A tyrosine on one strand of the target, a PfkB family carbohydrate kinase from Enterobacterales, offers its broad ring to the binder beside a patch of aliphatic side chains. The binder is a 63-residue miniprotein. Every structure and outcome here is a computational prediction, and none comes from an assay.

Target sequence: MKRDVVVIGSLNYDILIQQDRLPEVGETFTGNELMLMPGGKGANQAVQCSKLGLNVSMVGCVGNDIYGEHLINALHENNVSVANVLKRGTTTGIGIVQILESGDYCSTIIKGANYLLNENDISDNLFDGKPLVILQSEIPSHIVEYVIKVASMYQCKVILNNAPARSIAPSTLSSADYLVVNETEAS

Starting binder: MSETEIILSILAIIYFLNRSKSPEATLEYDDDEKKVTLYPVGSDEVVVAQMDEDGDIKVELRN

Structure prediction before any mutation:
Amino acid sequence: MKRDVVVIGSLNYDILIQQDRLPEVGETFTGNELMLMPGGKGANQAVQCSKLGLNVSMVGCVGNDIYGEHLINALHENNVSVANVLKRGTTTGIGIVQILESGDYCSTIIKGANYLLNENDISDNLFDGKPLVILQSEIPSHIVEYVIKVASMYQCKVILNNAPARSIAPSTLSSADYLVVNETEAS
Amino acid sequence: MSETEIILSILAIIYFLNRSKSPEATLEYDDDEKKVTLYPVGSDEVVVAQMDEDGDIKVELRN
């Protein structure tokens, strides 16, 4: 089976709270609505690529918990290959998003298992057939750098979405074929 | 889908996802212009990803 896209990135369990304002330090504040959903920039991009009709493999790490099982099942239900989604003995990544009436929001991310991904988890056979490689900034920087180097050796095109914005070595940035940044996060 | 359509579609999607948590949108591809237009549900603004003759890509919001 040909793979068109490999997404190497995060899987998060997202907790979205709609609320009028942010609480002050020490305040107990009541929110208006709660939504729980699969998330993570990596997993979200993988699902959308699959909805285009592409053959997508996800590479990432979840916890040995019910949240990790839920995230794997959600990818599978969206026809994303989960053969390279690993389970590790820490908590699954968590995204907490507070959405204000204005439409503004803030986010808190618990890295969790996403930061247990290591170079040995990136099998060279992922790059067979020259799939498009997609990366974001929700896994360790050294993994992003490693993937770009290996993908280049296999002549795979790389899309780097540097969101959330973080420092990346200039040589790594110049080696990505496409760079996407979020102006709001960068300013 | 050609490689060009795939790359442009993915770049438009990533651009849109960076701006929104809810990715309901439709896409159109114009092979003559090497252009993808992404139409968010409920918005008059669209995302356009277009490749020029040199292979350079621009992604932008249009109204």

The binder's first helix supplies most of the starting interface. Its Ile7 and Leu11 meet that tyrosine, the target's Tyr178, while its Ile10 sits against the target's Cys49, Ile134 and Ile159. Each mutant is made from, and compared with, the current lead, initially this design.

N18F, in the binder's first helix, is predicted to weaken binding greatly. Asn18 only grazes the target near Asn161 and Val180, whereas phenylalanine rests against the target's Ala163 and Asn182 and gains a backbone hydrogen bond to Tyr105. The added contacts do not explain the loss, though a large ring may suit this partly polar spot poorly.

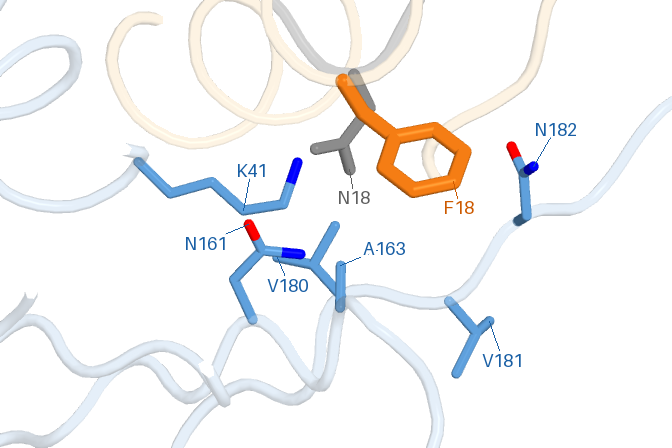
N18F near the target's Asn161, Ala163 and Asn182, with the old side chain gray, the new one orange and target residues blue. These views use one predicted model apiece and draw its polar contacts as dashes; the description keeps to bonds found in a majority of the models.

With R19Y, one position along the helix, predicted binding is about the same. Neither arginine nor tyrosine keeps a steady contact with the target, so the swap has little to act on. Arg19 stays.

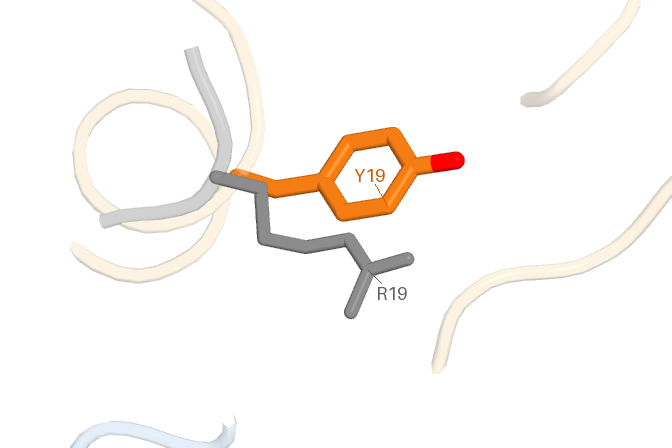
R19Y, with no target residue close enough to be drawn.

The helix double mutant L11R and N18H is predicted to bind more weakly. Arg11 trades leucine's contacts with the target's Ile159 and Tyr178 for Val180, which the binder's Ile14 no longer reaches. His18 merely brushes the target's Tyr105. Lost hydrophobic packing could contribute, but the two effects cannot be separated.

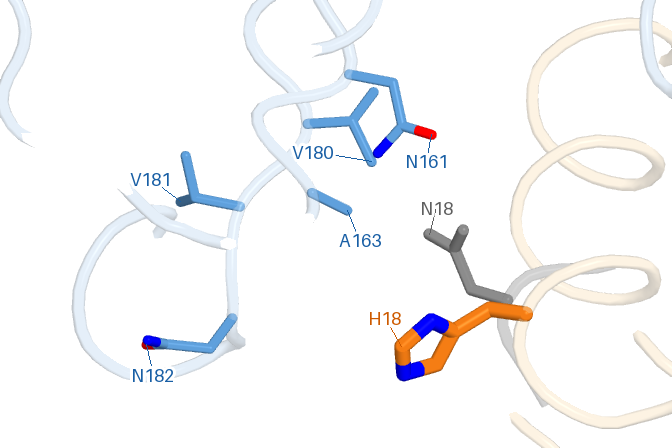
N18H beside the target's Asn161, Ala163 and Val180.

L11I leaves predicted binding essentially unchanged. Isoleucine keeps the target's Ile159 and Tyr178 and adds Val180, while the binder's Ile7 picks up Leu132. The two isomers seem to serve this nonpolar surface equally, and Leu11 is retained.

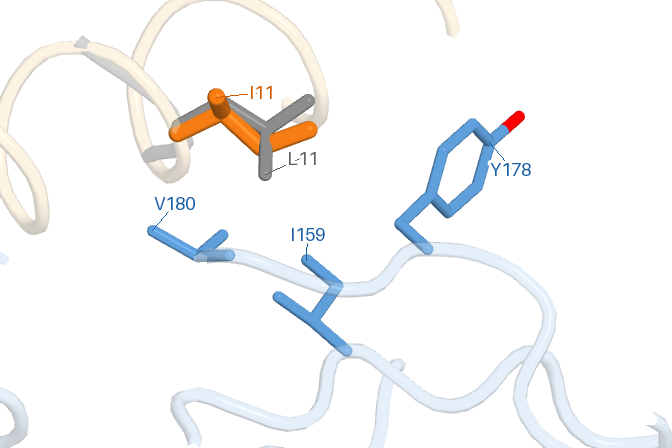
L11I against the target's Ile159, Tyr178 and Val180.

P23N, in the loop after the first helix, is predicted to strengthen binding. Proline makes only glancing contact with the target's Gln48, whereas Asn23 forms a backbone hydrogen bond with it. Removing the proline ring frees an amide NH and relaxes the backbone, either of which may allow that bond. This mutant becomes the current lead.

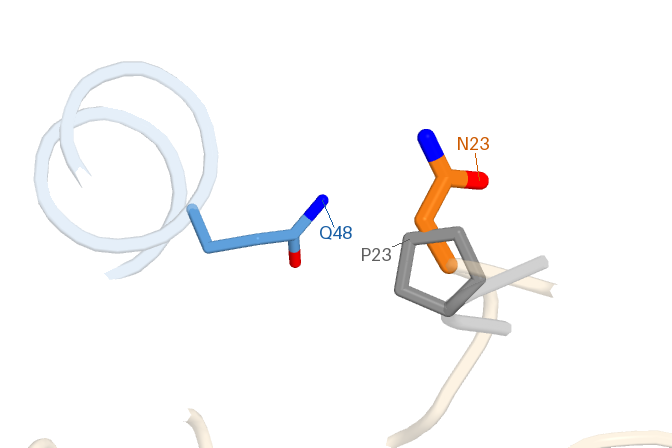
P23N next to the target's Gln48.

Predicted binding is weaker with K21E, in the same loop. In the current lead, Lys21 lies against the target's Tyr105, but glutamate hardly reaches it. The binder's Leu17 also loses the target's Asn44, and the hydrogen bond from Asn23 disappears. A shorter side chain ending in a carboxylate probably offers the ring less nonpolar surface.

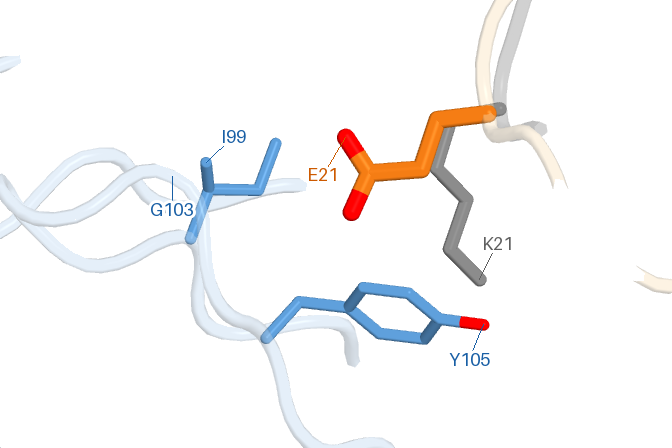
K21E near the target's Ile99, Gly103 and Tyr105.

The I57L mutant, altered in the binder's fourth strand, is predicted to bind more weakly. Both residues contact the target's Tyr178, yet the distant bond between the binder's Asn23 and the target's Gln48 is lost. The local contacts give no explanation, although β-branched isoleucine generally suits a strand better.

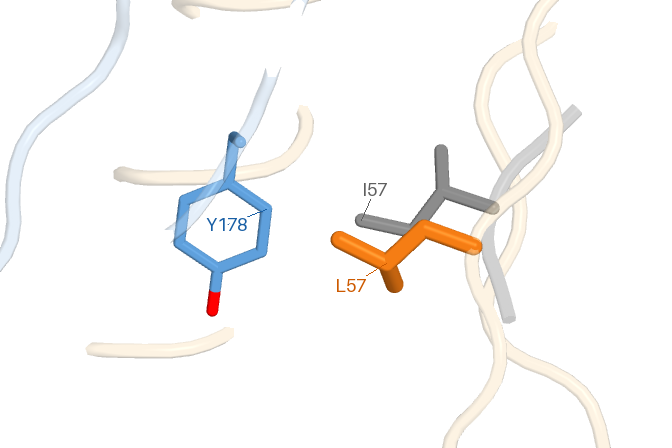
I57L beside the target's Tyr178.

With K21L, predicted binding is stronger. Where lysine meets only the target's Tyr105, leucine nestles against Val97, Ile99 and Tyr105. A branched, uncharged side chain plausibly covers this hydrophobic cluster without the cost of burying a charge. Leu21 joins Asn23 in the current lead.

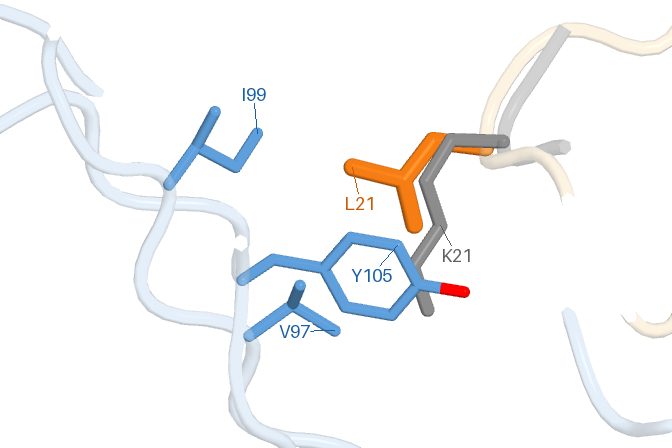
K21L among the target's Val97, Ile99 and Tyr105.

E3Q, at the start of the first helix, makes little difference to predicted binding. Glu3 forms a salt bridge with the target's Lys157, and glutamine has no lasting contact. The bridge apparently contributes little, as is common when water competes for both charges. Glu3 stays.

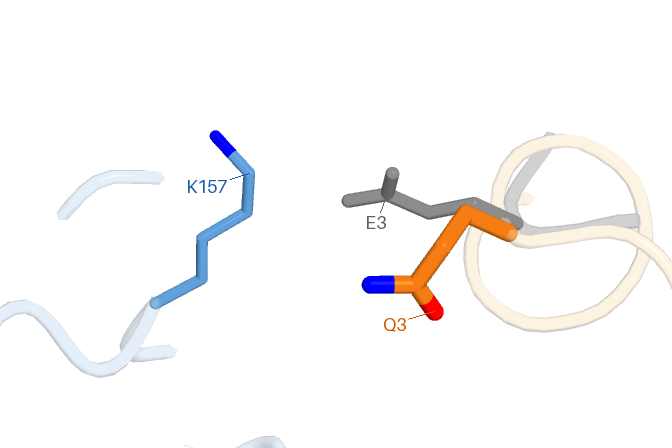
E3Q near the target's Lys157.

The L11K mutant is predicted to bind about as tightly as the current lead. Lysine gives up leucine's close fit with the target's Ile159 and Tyr178, only skimming Tyr178, Leu179 and Val180. New contacts from the binder's Glu3 to Lys157 and Ile7 to Leu132 may compensate. The mutation is not kept, but it shows that position 11 can tolerate a positive charge.

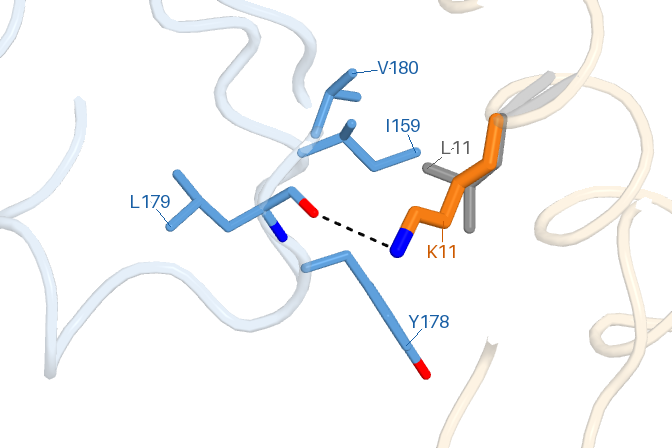
L11K alongside the target's Ile159, Tyr178, Leu179 and Val180.

For I7L, also in the first helix, predicted binding holds steady. Leucine meets the target's Tyr178 just as isoleucine does, suggesting that either shape serves. Elsewhere, the binder's Glu3 loses its salt bridge to Lys157, while its Arg19 gains one to the target's Glu183. Ile7 remains.

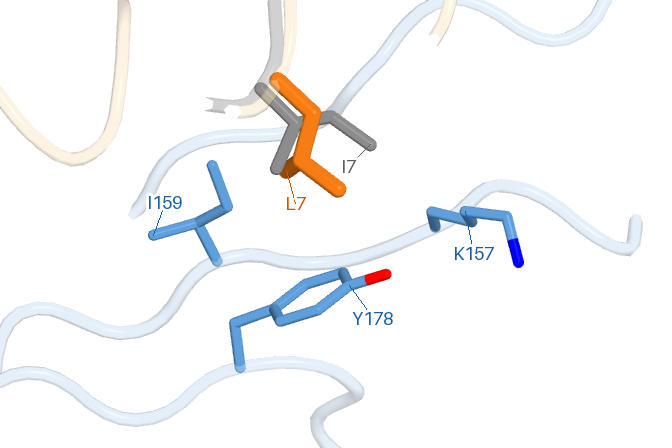
I7L near the target's Lys157, Ile159 and Tyr178.

I6Q has no clear effect on predicted binding. Glutamine preserves this helix position's contact with the target's Leu54, and the binder's Leu17 gains Gln48. The methylenes of glutamine may provide all the nonpolar surface needed here. The current lead keeps Ile6.

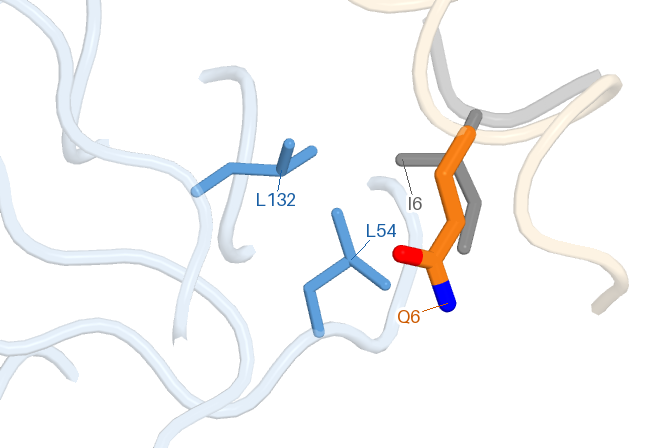
I6Q by the target's Leu54 and Leu132.

With L17I, late in the first helix, predicted binding is far weaker. Leucine lies across the target's Asn44 and Gln45, whereas isoleucine shifts to Gln45 and Gln48, and the binder's Leu21 loses the target's Val97. Branching next to the backbone may alter how this end of the helix sits and displace the following loop.

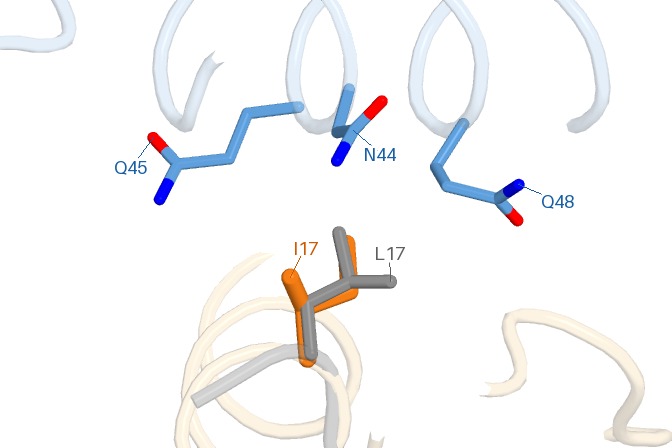
L17I against the target's Asn44, Gln45 and Gln48.

Together, I6E and I10M in the first helix are predicted to weaken binding sharply. Glu6 still touches the target's Leu54 but brings a negative charge close to its Asp4. Met10 keeps the target's Cys49, Ile134 and Ile159 and extends to Leu52 and Leu132, while the binder's Ser9 loses Leu52. Charge repulsion, crowding or both could be responsible, and neither mutation is tested alone.

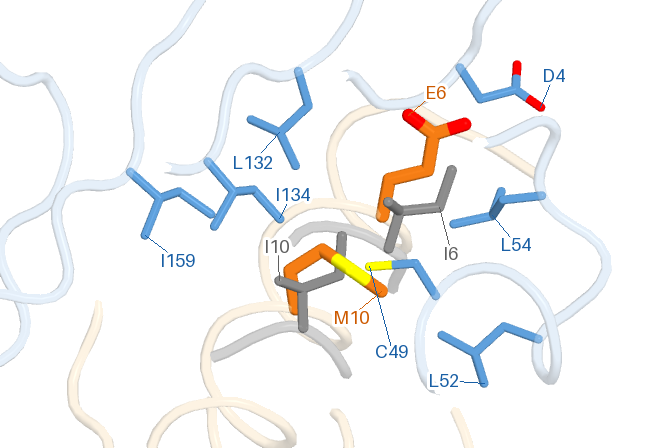
I6E and I10M with the target's Asp4, Cys49, Leu52, Leu54, Leu132, Ile134 and Ile159.

The L21P mutant is predicted to bind much more weakly. Proline holds on to the target's Tyr105 but loses Val97 and Ile99. Its short ring probably cannot span the cluster as leucine does, and it also constrains the loop's backbone.

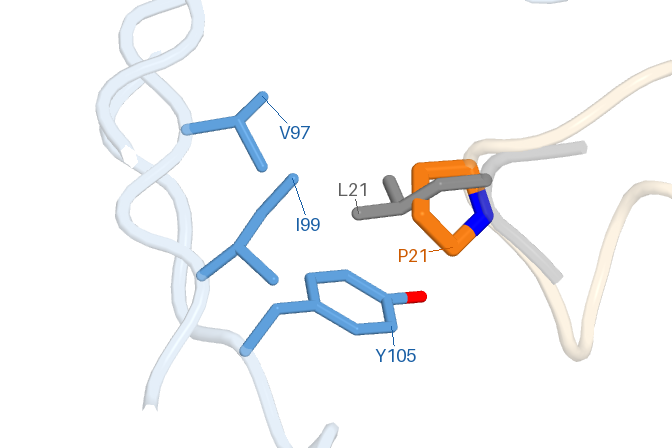
L21P facing the target's Val97, Ile99 and Tyr105.

I14M, in the middle of the first helix, is predicted to weaken binding. Methionine retains isoleucine's contacts with the target's Gln45, Asn161 and Val180 and stretches to Ile134 and Ile159, but the binder's Leu11 loses Ile159. The longer, more flexible chain may be competing with its neighbor for space.

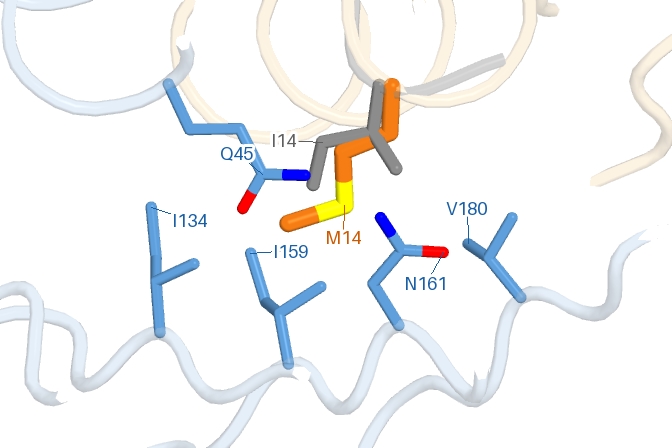
I14M among the target's Gln45, Ile134, Ile159, Asn161 and Val180.

Combining R19Y in the helix with A25Y in the first strand gives a mutant predicted to bind more tightly. Arg19 touches the target's Thr184 in the current lead, while Tyr19 only brushes Tyr105. Ala25 has no steady contact, but Tyr25 both leans on the target's Gln48 and hydrogen-bonds to it. The binder's Ile7 also gains Leu132, and its Leu17 loses Asn44. Since R19Y alone was neutral, Tyr25 is the likelier source of the gain, though that comparison used the starting design. Both mutations are kept.

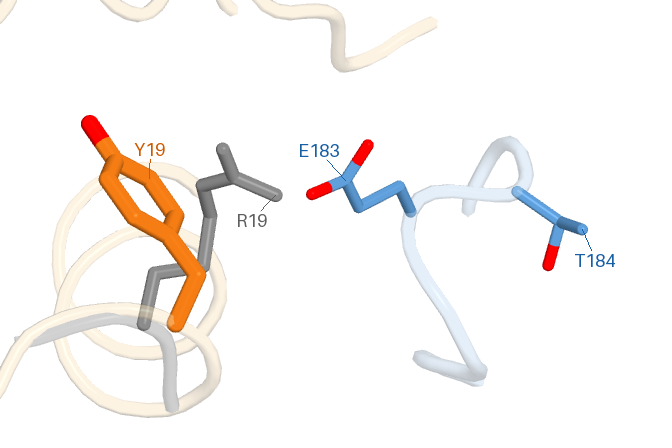
R19Y near the target's Glu183 and Thr184.

This mutant is the best design overall, carrying R19Y, K21L, P23N and A25Y. It is predicted to bind far more tightly than the start, with a confidently modelled interface. In that model the binder's Asn18 hydrogen-bonds to the target's Asn161 and its Tyr15 rests against Glu183, while the earlier bond from Asn23 is no longer evident.

Final binder: MSETEIILSILAIIYFLNYSLSNEYTLEYDDDEKKVTLYPVGSDEVVVAQMDEDGDIKVELRN

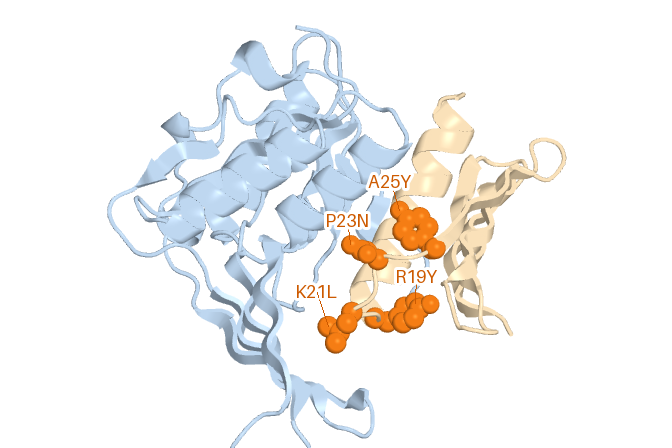
The final complex, with the target pale blue, the binder pale orange and side chains that differ from the start as orange spheres.

For this target, the predictions favor a helix with a closely fitted aliphatic face: Ile10 against the target's Cys49, Ile134 and Ile159, Ile14 against Gln45, Asn161 and Val180, and Leu17 against Gln45. Isoleucine is preferred at binder position 57, beside the target's Tyr178, and the small, polar Asn18 beside Asn161. Beyond the helix, the predictions favor leucine at 21 for the target's Val97, Ile99 and Tyr105, asparagine over proline at 23, and probably tyrosine at 25 to engage Gln48. Binder positions 3, 6, 7, 11 and 19 accept the single substitutions tried.

The predictions argue against phenylalanine at 18, glutamate or proline at 21, methionine at 14, and the leucine and isoleucine swaps at 17 and 57. The pairs L11R with N18H and I6E with I10M are also disfavored, with the responsible member unresolved. Along the helix, reaching more target residues does not by itself strengthen predicted binding, and the gains come from mutants that engage the target through the adjoining loop and strand.